User: A proline sits within one of the helices lining this site on Mal d 1, the major apple allergen, and a minibinder is modelled against it.

Target: MVVKTKQDQITVGVAVEALWKAMALDAVIVIPKIMSSIVRSIDVIEGDGGLGSVLLFNLATYSVESNRVQTEKIVELDESQYRYALQVVKGPALTLRNFSALTSFFQLRKMGEQETLVDMKVEYETEKEEANSGEIAMQPVTSYIQLLEKYLLES

Starting binder: DEEEEEREEIIEMIEKRIKILKKLIAALEAMEEADDDDDSEERRRRRRLKRQLQSDLNLTHLILYYQ

How do they meet?

Model: The binder's second helix lies across that proline, target P140, and reaches both nonpolar and polar residues around it. All structures and binding outcomes here are computed, and none is measured. Each trial alters the parent sequence, meaning the best binder so far.

User: The first trial makes L62->V, Y65->M and Q67->W. What happens?

Model: Binder L62 rests against target M35, I38, P140 and S143, and Q67 against target Y62. Binder Y65 lies among target A93, R97, I136 and P140, hydrogen bonding to the A93 backbone. These replacements are expected to hurt badly. No reliable pose emerges, perhaps because valine fills less space and methionine lacks tyrosine's ring and hydroxyl.

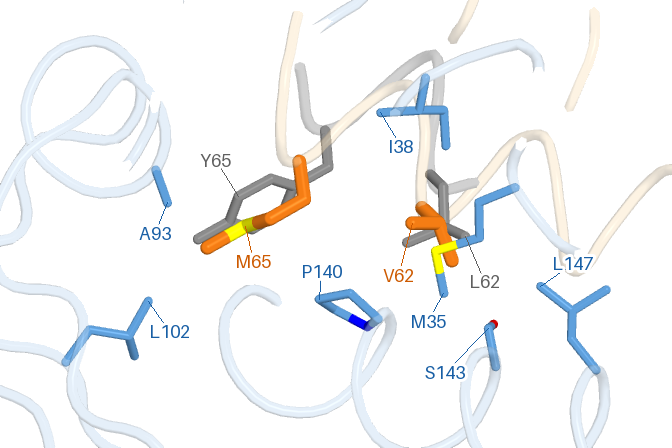
Y65->M and L62->V near target M35, A93 and P140, with old side chains gray, new ones orange and target residues blue. Each close-up shows one of several predicted models, with close polar atoms joined by dashes; only those that persist from model to model count as bonds in the text.

User: What about H61->K, Y65->M and Y66->W?

Model: Binder H61 touches target Q139, and Y65 bonds to target A93. Binder Y66 contacts target I38, L59, P92 and A93 and hydrogen bonds to target Q70. The set is expected to hurt greatly, leaving the binder's placement uncertain. Tryptophan may be unable to reproduce the Q70 bond.

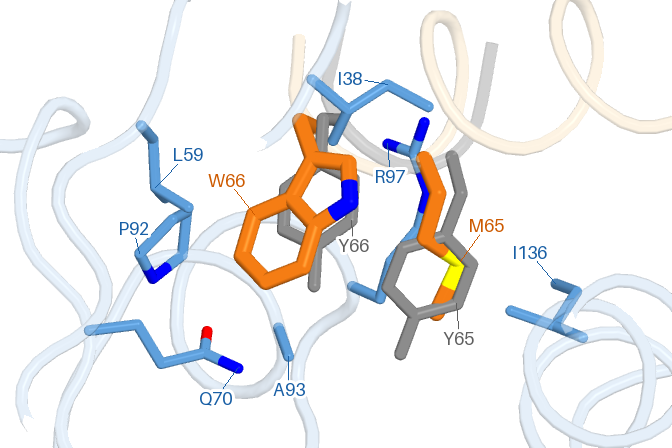
Y66->W and Y65->M near target Q70, A93 and R97.

User: And L59->F, Y65->M and Y66->D?

Model: Binder L59 meets target M35 and L147, while both tyrosines touch target A93. Changing them is expected to hurt severely. The pose is unresolved, but a charged aspartate plausibly suits Y66's largely nonpolar surroundings poorly.

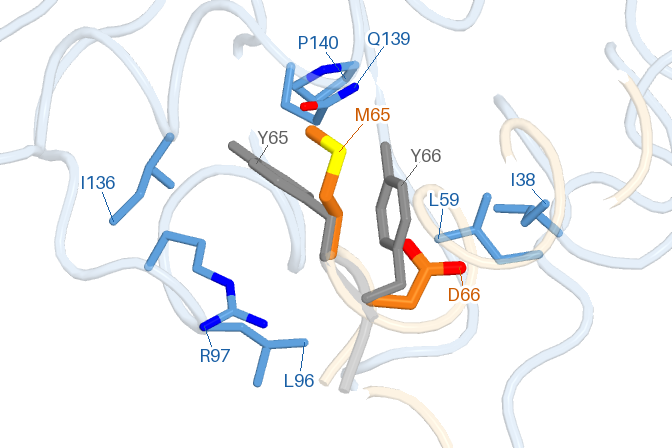
Y65->M and Y66->D, overlaid on the earlier pose, near target I38, R97 and P140.

User: How do E3->Q, S55->T and Y65->H fare?

Model: Binder E3 grazes target V64, S55 touches target K150, and Y65 leans on target I136 and P140. This trial is expected to hurt a great deal, with no dependable pose. Histidine may be too short and polar to stand in for tyrosine.

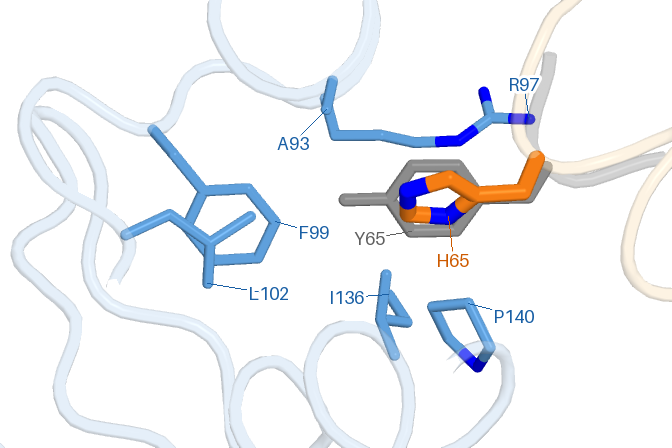
Y65->H among target A93, R97, I136 and P140.

User: What of L62->S, Y66->Q and Q67->G?

Model: Binder L62 and Y66 share target I38, and Q67 touches target Y62. Even with Y65 kept, the combination is expected to hurt sharply. No clear binding mode appears, possibly because so much nonpolar surface is gone.

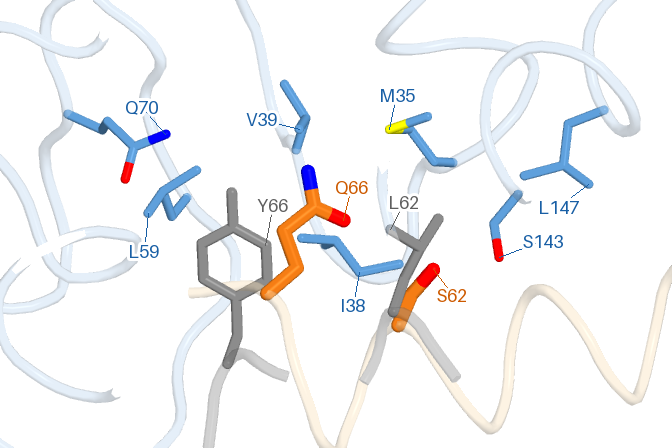
Y66->Q and L62->S, overlaid on the earlier pose, near target M35, I38 and Q70.

User: Suppose the replacements are E6->V, D36->P and L62->I.

Model: Binder E6, in the first helix, and D36, in a loop, make no lasting target contact, while L62 meets target M35, I38, P140 and S143. Together they are expected to help, and all three enter the parent sequence. Isoleucine keeps leucine's partners, binder Y65 gains target F99, and Y66 loses target L59. Proline might stiffen the loop, but the contacts do not reveal which replacement matters.

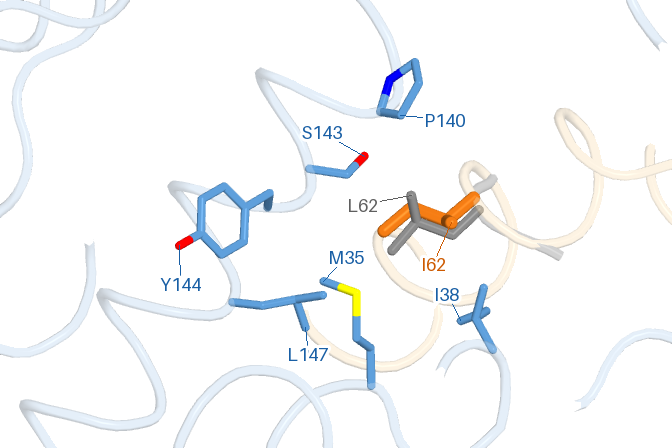
L62->I among target M35, I38, P140 and S143.

User: What follows from N58->L, H61->K and Y66->V?

Model: All three old residues make hydrogen bonds: N58 to target S143 and Q146, H61 to target Q139, and Y66 to target Q70. Replacing them is expected to hurt heavily. The pose becomes uncertain, perhaps because leucine and valine side chains cannot form such bonds.

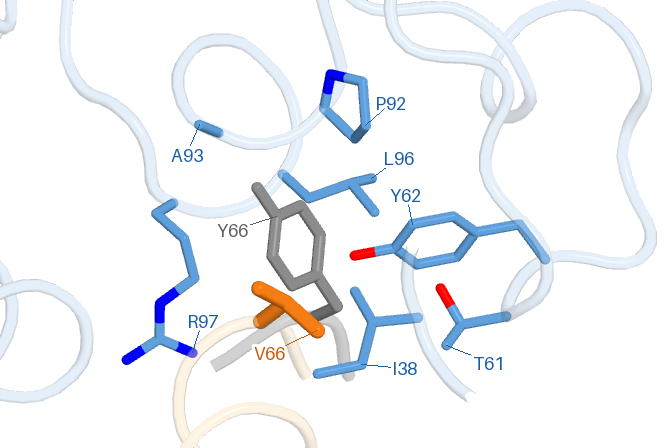
Y66->V near target I38, P92 and A93.

User: And R7->T, I62->T and Y65->L?

Model: Binder R7 has no regular partner, I62 sits by target M35 and I38, and Y65 reaches target A93 and F99. This is expected to hurt. Binder T7 brushes target Y62 and S63, T62 loses target M35 and S143, and L65 loses target A93 and F99 while gaining Q139. Binder N58 also trades its bond to target S143 for Q139, suggesting that the helix shifts around the smaller side chains.

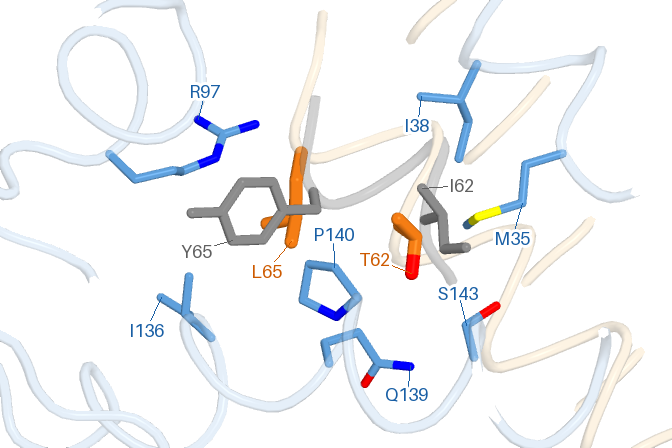
Y65->L and I62->T near target I38, R97 and P140.

User: How about H61->Y, Y65->S and Y66->F?

Model: The old side chains bond to target Q139, A93 and Q70, respectively. The trial is expected to hurt badly, and no trustworthy pose results. Serine probably leaves Y65's space unfilled, while phenylalanine has no hydroxyl to offer target Q70.

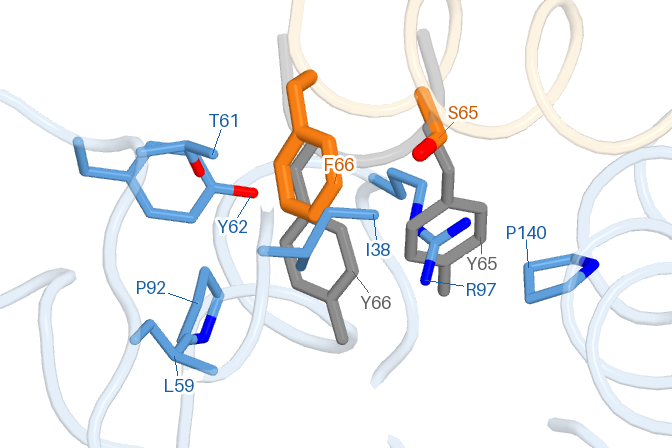
Y66->F and Y65->S near target I38, P92 and R97.

User: What if N58->S accompanies H61->Y and Y65->S?

Model: Binder N58 bonds to target S143 and Q146, H61 to target Q139, and Y65 to target A93. Although Y66 stays, this too is expected to hurt greatly. The placement is unreliable, and the serines may be too short to reach the old partners.

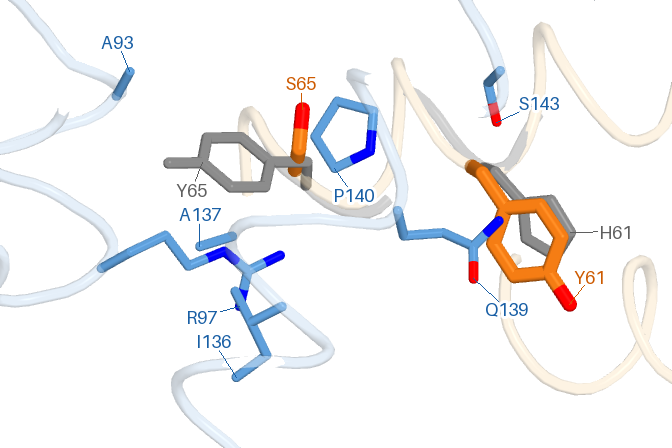
Y65->S and H61->Y near target A93, Q139 and P140.

User: What do R7->Y, N58->H and L64->D do?

Model: Binder R7 lacks steady contacts, N58 bonds to target S143 and Q146, and the L64 backbone bonds to target R97. The set is expected to hurt severely. Binder Y7 meets target S63, D64 keeps the backbone bond, Y65 loses target F99, and Y66 regains target L59. Binder H58 still touches target S143, Q146 and L147 but forms no hydrogen bonds. That loss is a plausible cause, though the new charge at 64 could contribute.

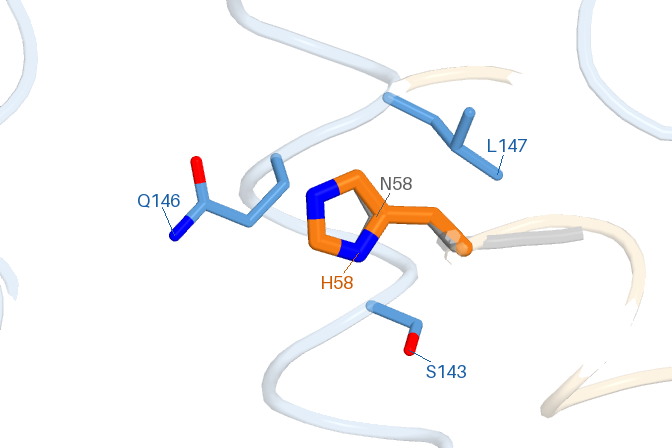
N58->H beside target S143, Q146 and L147.

User: And N58->Y, I62->Y and I63->M?

Model: Binder N58 and I62 both touch target S143, and I63 rests on target I38. These replacements are expected to hurt a great deal. No settled pose appears, possibly because the added rings crowd a closely fitting helix face.

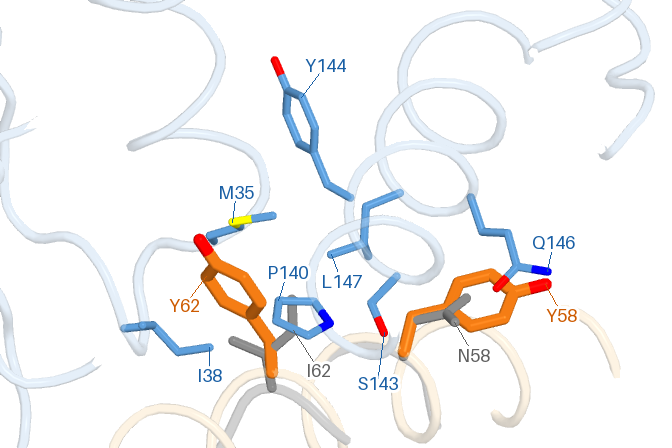
I62->Y and N58->Y near target M35, S143 and Q146.

User: How does N58->L do with Y65->L and Q67->Y?

Model: Binder N58 bonds to target S143 and Q146, Y65 bonds to target A93, and Q67 only skims target Y62, L96 and R97. The combination is expected to hurt heavily, leaving the pose in doubt. Neither leucine can supply the side-chain hydrogen bonds, which may explain it.

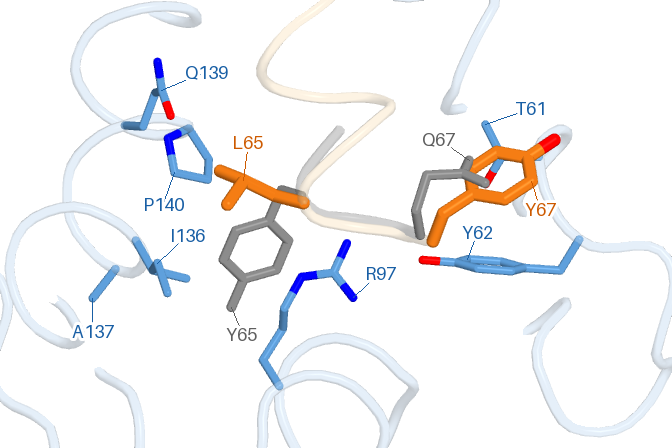
Y65->L and Q67->Y near target Y62, R97 and I136.

User: What about S55->D, N58->H and Y65->S?

Model: Binder S55 touches target K150, while N58 and Y65 hold the bonds just described. This trial is expected to hurt sharply, and the binder has no convincing placement. Any attraction between aspartate and target K150 seems insufficient to offset the other changes.

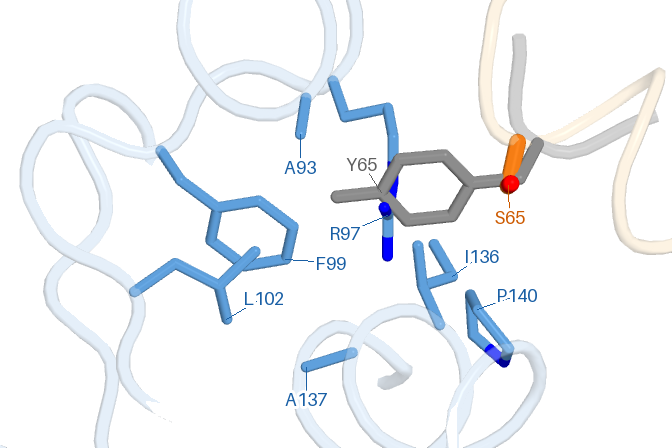
Y65->S among target A93, F99, I136 and P140.

User: And R51->L, S55->G and H61->Y?

Model: Binder R51 grazes target K150, S55 rests against it, and H61 bonds to target Q139. The three are expected to help, and they join the parent sequence. Binder L51 now meets target L153, G55 lightly brushes target L147 and K150, and Y61 lies against target Q139 without the bond. Leucine may add nonpolar contact while removing a like charge near target K150, though its effect is not isolated. The earlier setbacks with H61->Y probably owe more to its companions.

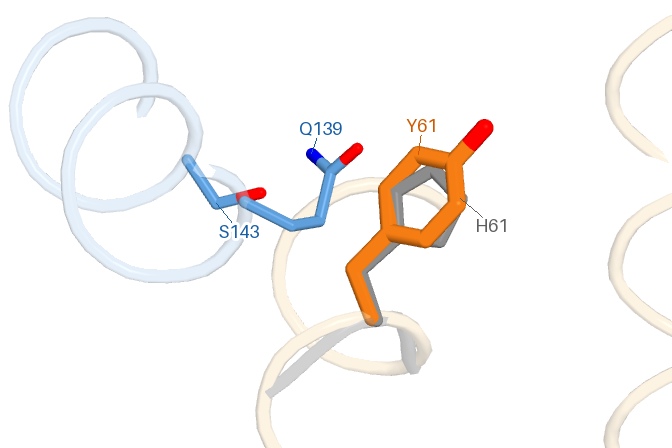
H61->Y beside target Q139 and S143.

User: What happens with T60->S, Y65->F and Y66->L?

Model: Binder T60 has no steady partner, while Y65 and Y66 bond to target A93 and Q70. The change is expected to hurt. Binder F65 keeps tyrosine's packing and adds target L102, but loses the bonds to target A93 and R97. Binder L66 retains only target A93. This suggests that nonpolar contact alone does not replace the tyrosine pair.

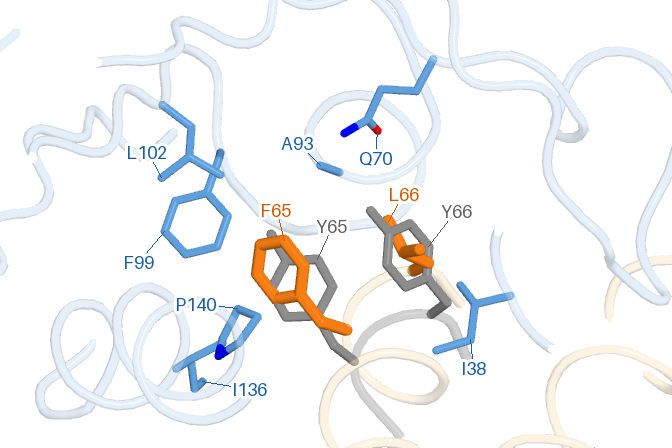
Y65->F and Y66->L near target Q70, A93 and L102.

User: Which design comes out best, and what does this target want?

Model: The best carries E6->V, D36->P, R51->L, S55->G, H61->Y and L62->I, which together are expected to help greatly over the start. Its interface is confidently predicted.

Best binder: DEEEEVREEIIEMIEKRIKILKKLIAALEAMEEADPDDDSEERRRRRRLKLQLQGDLNLTYIILYYQ

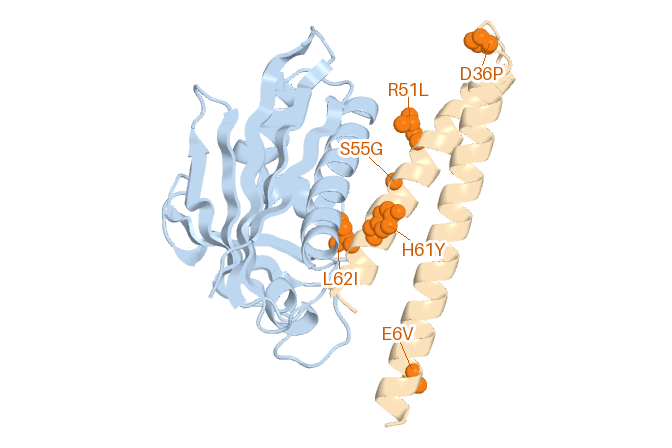
The final complex, with the target pale blue, the binder pale orange and side chains that differ from the start as orange spheres.

The predictions favor a helix with tyrosines at 65 and 66, whose rings cover nonpolar surface while their hydroxyls reach the target's A93 backbone and Q70. They favor asparagine at 58, bonding to target S143 and Q146, and leucine or isoleucine at 59, 62 and 63, covering target M35, I38, P140 and L147. The edges appear more flexible: binder 61 accepts histidine or tyrosine beside target Q139, 55 accepts serine or glycine, and leucine at 51 reaches target L153.

They disfavor replacing either tyrosine of the pair, giving up the hydrogen bonds at 58, or putting a small, polar or bulky aromatic residue at 62. Since the replacements always come in groups, these preferences for single positions remain inferences.